The target is the Mth938 domain-containing protein of bony vertebrates. The site in question is made mostly of loops and includes the target's C-terminus, and the binder is a nanobody.

Target sequence: MASPTIASLSWGQMKVQGSTLTYKDCKVWPGGSRAWDWRETGTEHSPGVQPADVKEVAEKGVQTLVIGRGMSEALKVPPSTVEYLQKQGINVRVLQTEQAVKEYNALVAQGVRVGGVFHSTC

Starting nanobody: QVQLVESGGGLVQAGGSLRLSCAASGSININDDTGWYRQAPGKQRELVAAIDDGDFTYYADSVKGRFTISRDNAKNTVYLQMNSLKPGDTAVYYCNLLENSGSGTDDYWGQGTQVTVSS

Every complex here is a computed model, and every outcome is a prediction rather than a measurement. Numbering is sequential along each chain and follows no antibody scheme.

At the start, the binder's Leu47, Ala50 and Tyr58 gather around target Trp11, while its Asp33, Leu98 and Thr105 meet target Lys24. Each mutant is built on the current lead, the best design so far, and compared with it.

## Mutant 1: D33L + G54A

In CDR1, Asp33 forms a salt bridge with target Lys24 and a hydrogen bond to target Thr121. In CDR2, Gly54 grazes target His45. Can leucine and alanine take their places?

Result: The modelled interface deteriorates sharply, and no reliable pose emerges. Losing the charge pair is a plausible cause.

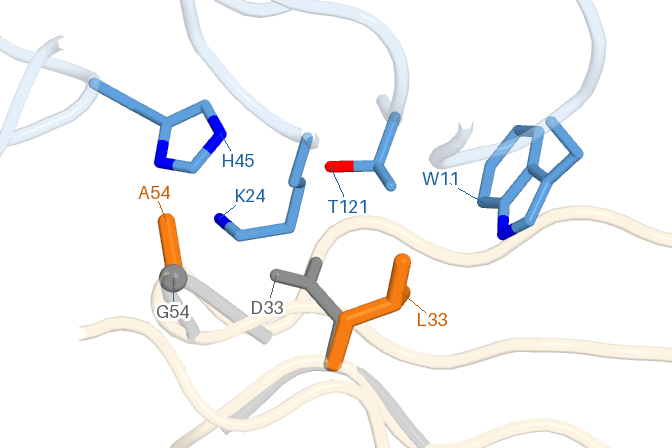
D33L + G54A overlaid on the lead's pose, with old side chains gray, new ones orange, and target residues, including Lys24, His45 and Thr121, blue. Throughout, dashed lines are the polar contacts of just the one model drawn; only those that persist from model to model count as bonds in the text.

## Mutant 2: A50L + T105H

Ala50 in CDR2 rests on target Trp11. Thr105 in CDR3 lies along target Tyr23 and Lys24, hydrogen-bonding to the backbone of Thr22 and Lys24. What do larger side chains do here?

Result: The predicted loss is large. The binder cannot be placed confidently, perhaps because one or both residues crowd the target.

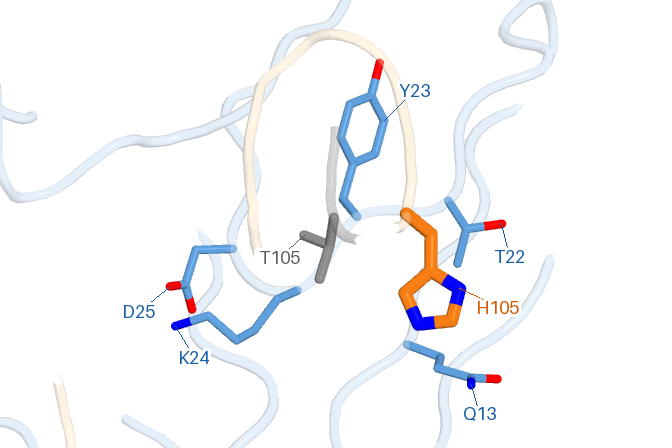
T105H beside target Thr22, Tyr23 and Lys24.

## Mutant 3: D33H + G54R

What if histidine replaces Asp33, the partner of target Lys24, and arginine replaces Gly54 near target His45?

Result: This is a far poorer predicted binder, with no dependable pose. Removing an acid and adding a positive charge probably suits the lysine's surroundings badly.

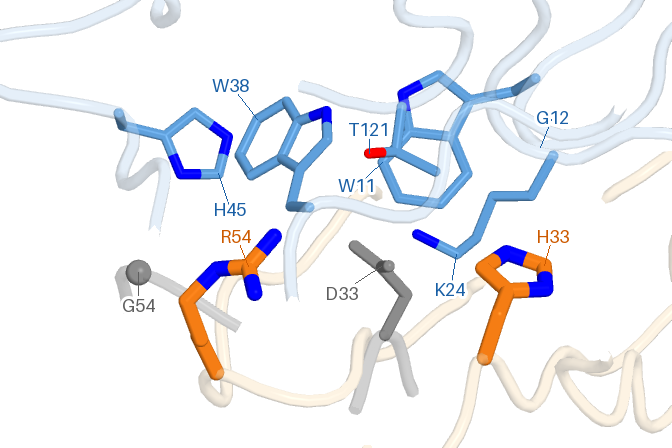
D33H + G54R overlaid on the lead's pose near target Lys24, His45 and Thr121.

## Mutant 4: G54F + F56H

Phe56 in CDR2 sits against target His45, Ala74 and Cys122, while Gly54 only brushes that histidine. How does the design fare with phenylalanine at 54 and histidine at 56?

Result: The pair is predicted to be deleterious. Phe54 reaches target Glu44 and His45, and His56 keeps the old ring's neighbours, so the contacts alone do not explain the loss.

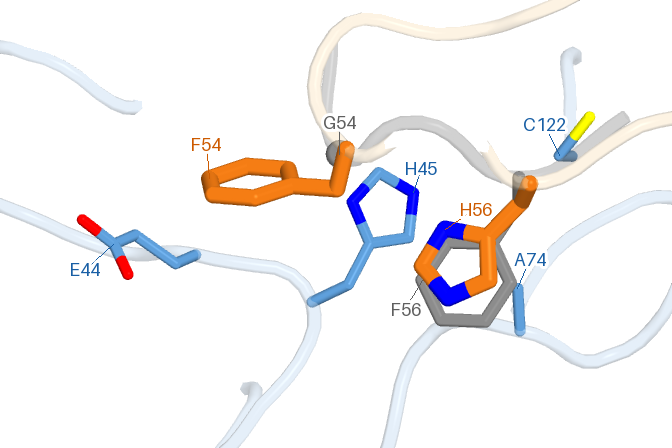
G54F + F56H with target Glu44, His45, Ala74 and Cys122.

## Mutant 5: S101D + T105V

In CDR3, Ser101 has no steady contact, and Thr105 hydrogen-bonds to the backbone of target Thr22 and Lys24. What follows from an acid at 101 and a methyl in place of the threonine hydroxyl?

Result: The modelled interface improves, and this becomes the current lead. The Asp101 backbone bonds to target Arg39, whose charge may also favor a nearby acid. Val105 keeps the backbone bond to target Thr22 and still touches Lys24.

Elsewhere, binder Asp53 gains a salt bridge to target Lys24, and binder Leu98 shifts from that lysine to target Trp11 and Gln13. The hydrogen bonds to target Thr121 and His45 disappear.

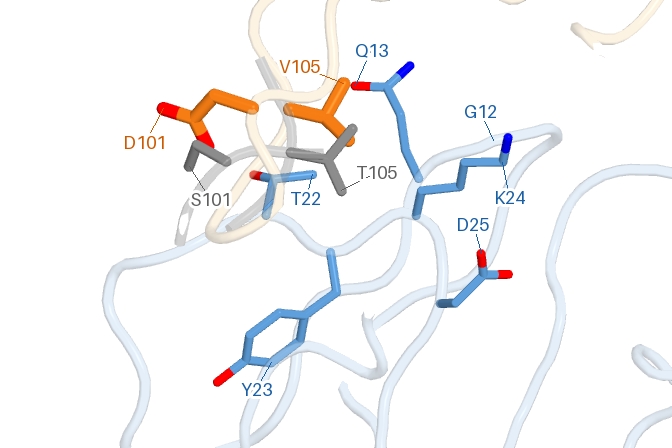
S101D + T105V with target Thr22, Tyr23 and Lys24.

## Mutant 6: F56Y + D107E

Phe56 contacts target His45, Ala74 and Cys122, and Asp107 in CDR3 hardly reaches target Gln13. Do two conservative substitutions matter?

Result: They bring a predicted gain, and both are carried forward. Tyr56 keeps the same packing, while Glu107 hydrogen-bonds to target Gln13, probably thanks to its extra methylene. Neither substitution is tested alone.

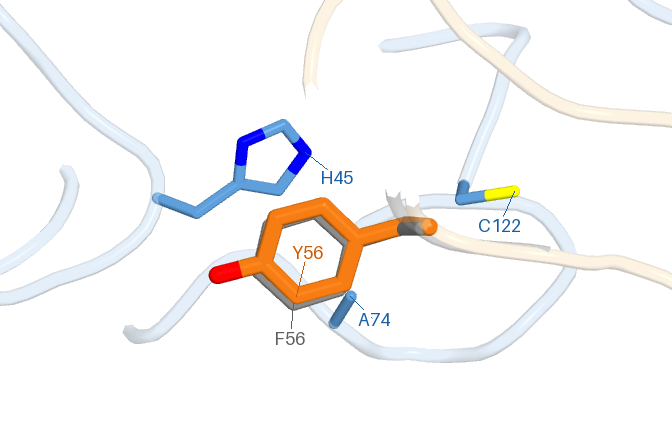
F56Y against target His45, Ala74 and Cys122.

## Mutant 7: T57V + V105L

Thr57 in CDR2 skims target Ser72 and Cys122, while Val105 pairs its backbone with target Thr22 and leans on Lys24. What does more hydrophobic character do?

Result: The mutant is a poorer predicted binder. Val57 makes a backbone bond to target Ser72, but Leu105 trades its old contacts for target Gln13, and binder Asn100 leaves target Lys24. A β-branched residue at 105 may better support the extended backbone that pairing needs.

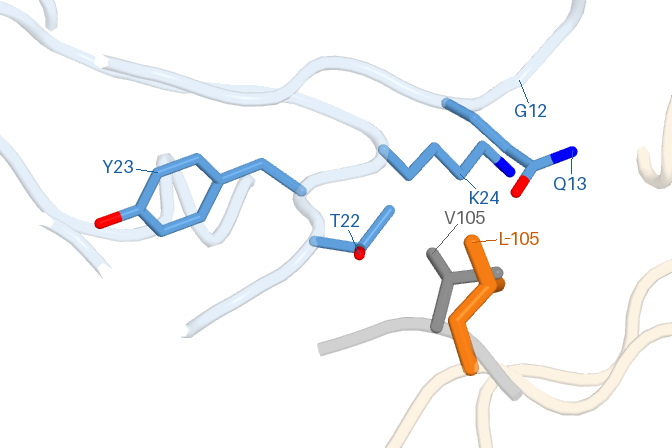
V105L near target Gln13, Thr22 and Lys24.

## Mutant 8: A50I + D52W

In CDR2, Ala50 touches target Trp11 and Asp52 touches target Cys122. Is there room for isoleucine and tryptophan?

Result: The combination is predicted to be strongly deleterious, and no convincing pose is found. Crowding is a likely reason, as with leucine at 50.

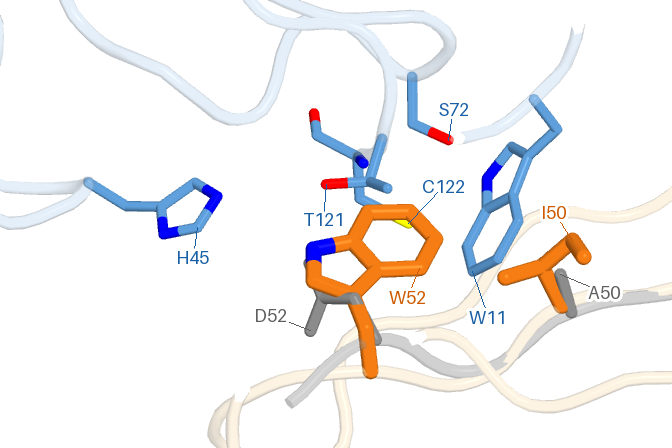
A50I + D52W overlaid on the lead's pose near target Trp11 and Cys122.

## Mutant 9: D33W + D52Q

Asp33 pairs with target Lys24 and touches Thr121, while Asp52 lies against target Cys122. Can uncharged residues stand in for both acids?

Result: A large predicted loss follows, with the binder's placement uncertain. Added bulk and lost charge could both contribute.

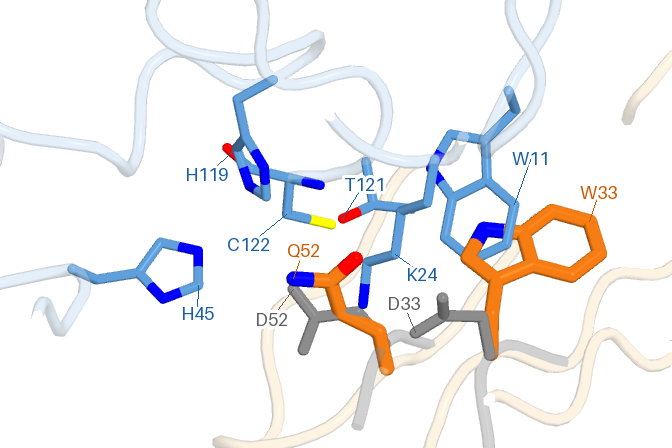
D33W + D52Q overlaid on the lead's pose near target Lys24, Thr121 and Cys122.

## Mutant 10: D33K + V105I

Asp33 and Val105 both contact target Lys24, and the valine also bonds to target Thr22. What happens when the first reverses charge and the second grows by a carbon?

Result: The modelled interface deteriorates badly. Lys33 still touches target Lys24, but the salt bridges from binder positions 33 and 53 are gone. Ile105 preserves the backbone bond, which makes charge repulsion the likelier cause.

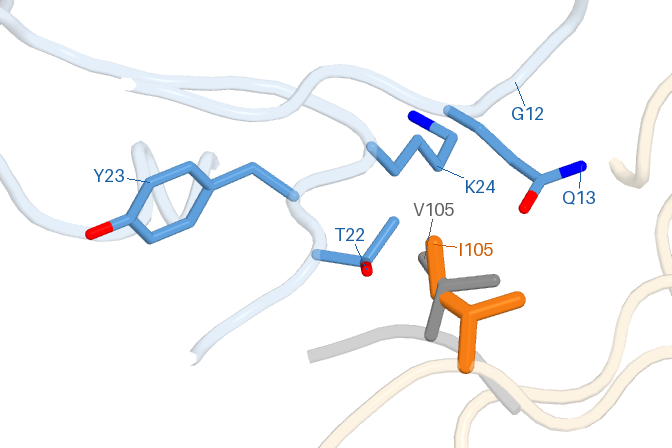
V105I alongside target Thr22, Tyr23 and Lys24.

## Mutant 11: T34V + S103E + G104D

Thr34 in CDR1 has no steady contact. In CDR3, Ser103 lightly touches target Leu21, Thr22, Tyr23 and Ala35, and Gly104 grazes that threonine. What comes of changing these peripheral positions?

Result: The trio is predicted to be beneficial and enters the current lead. Asp104 settles against target Leu21 and hydrogen-bonds to the Thr22 backbone, while Val34 and Glu103 make only glancing contacts. CDR3 may fit this loop more closely, though the credit cannot be divided.

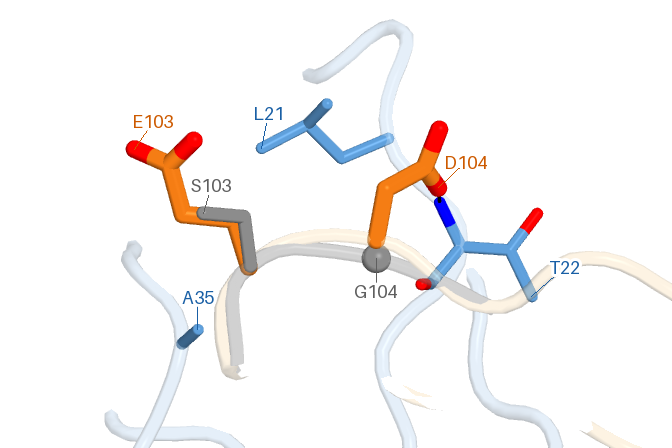
S103E + G104D with target Leu21, Thr22 and Ala35.

## Mutant 12: D53T + Y56S

Asp53 forms a salt bridge with target Lys24, and Tyr56 covers target His45, Ala74 and Cys122. Will small hydroxyl-bearing residues serve?

Result: The outcome is a predicted loss. Thr53 scarcely meets the lysine, and Ser56 retains only the cysteine contact. The missing charge and missing ring may each cost something.

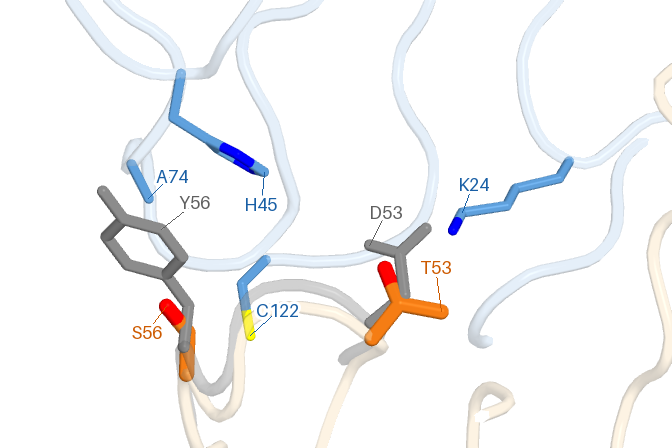
D53T + Y56S with target Lys24, His45, Ala74 and Cys122.

## Mutant 13: N29S + N100L

Asn29 in CDR1 has no lasting contact, whereas Asn100 in CDR3 rests on target Lys24. How much do these amides matter?

Result: Replacing them is predicted to be neutral, so the current lead stays. Leu100 still contacts the lysine, suggesting that this packing needs no amide. Other contacts are both gained and lost.

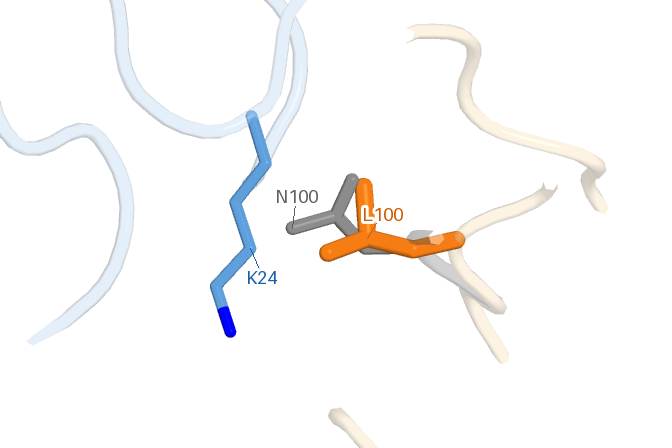
N100L next to target Lys24.

## Mutant 14: Y56F + D104S

Tyr56 lies on target His45, Ala74 and Cys122, while Asp104 touches target Leu21 and bonds to Thr22. What if one loses its hydroxyl and the other its charge?

Result: Predicted binding is about unchanged, and neither substitution is kept. Phe56 holds the same neighbours, and Ser104 keeps the leucine contact without the hydrogen bond. Neither the tyrosine hydroxyl nor that bond appears essential.

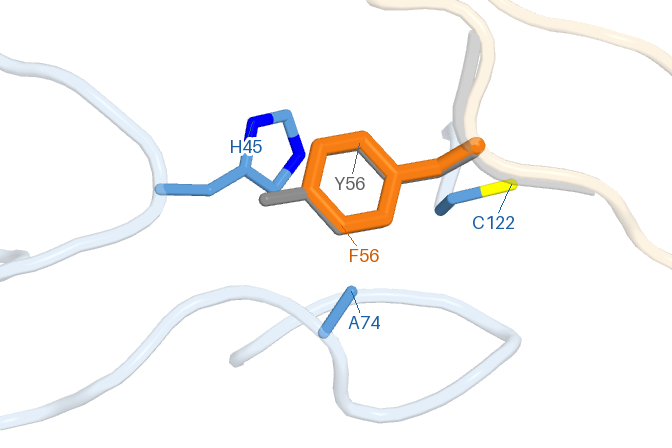
Y56F against target His45, Ala74 and Cys122.

## Mutant 15: D52T + L98H + N100Q

Asp52 now contacts target Trp11 and Cys122, Leu98 in CDR3 spans target Trp11, Gly12 and Gln13, and Asn100 touches target Lys24. How do three polar replacements fare?

Result: This is a much poorer predicted binder. Thr52 and His98 both lose target Trp11, and Gln100 only skims the lysine. Weaker packing around the tryptophan is a reasonable explanation, although contacts elsewhere also slip.

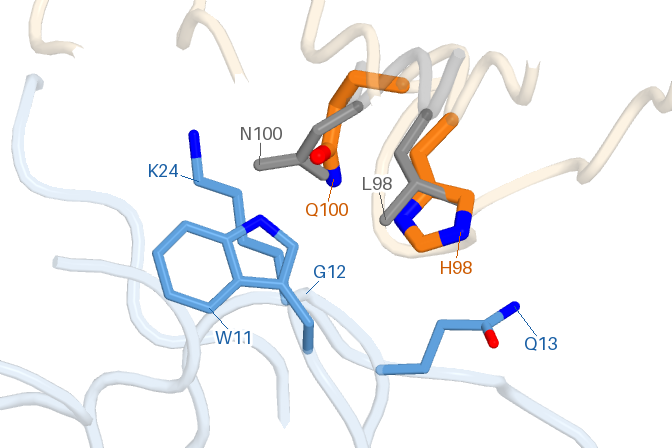
L98H + N100Q with target Trp11, Gly12, Gln13 and Lys24.

## What the predictions favor

The best design carries T34V + F56Y + S101D + S103E + G104D + T105V + D107E, from mutants 5, 6 and 11. It is a far better predicted binder than the start, with a confidently modelled interface.

Final nanobody: QVQLVESGGGLVQAGGSLRLSCAASGSININDDVGWYRQAPGKQRELVAAIDDGDYTYYADSVKGRFTISRDNAKNTVYLQMNSLKPGDTAVYYCNLLENDGEDVDEYWGQGTQVTVSS

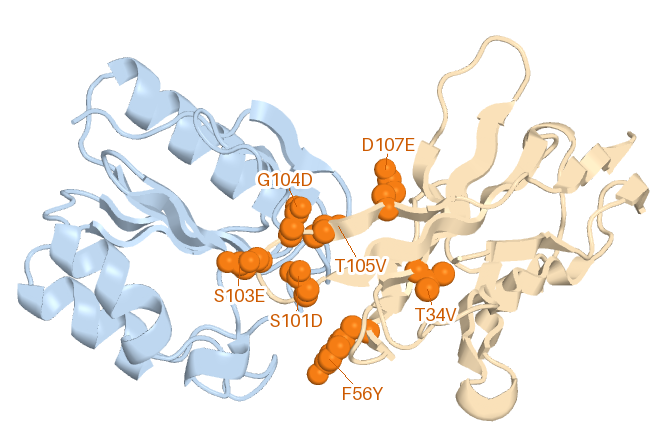
The final complex, with the target pale blue, the binder pale orange, and side chains that differ from the start as orange spheres.

Because substitutions come in groups, preferences at single positions remain inferences. The predictions favor acids at binder positions 33 and 53, facing target Lys24. Around target Trp11, they favor the binder's Leu47, Tyr58 and Leu98, together with the compact Ala50 and Asp52. Binder position 56 suits phenylalanine or tyrosine, laid across target His45, Ala74 and Cys122.

In CDR3, the models favor valine at 105, with its backbone paired to target Thr22. Supporting contacts run from binder Asp101 to target Arg39, from aspartate or serine at 104 to target Leu21, and from Glu107 to target Gln13.

The changes to avoid in the binder are removing or reversing the charge at 33, adding bulk at 50 or 52, shrinking 56, making 98 polar, and disturbing the backbone pairing at 105.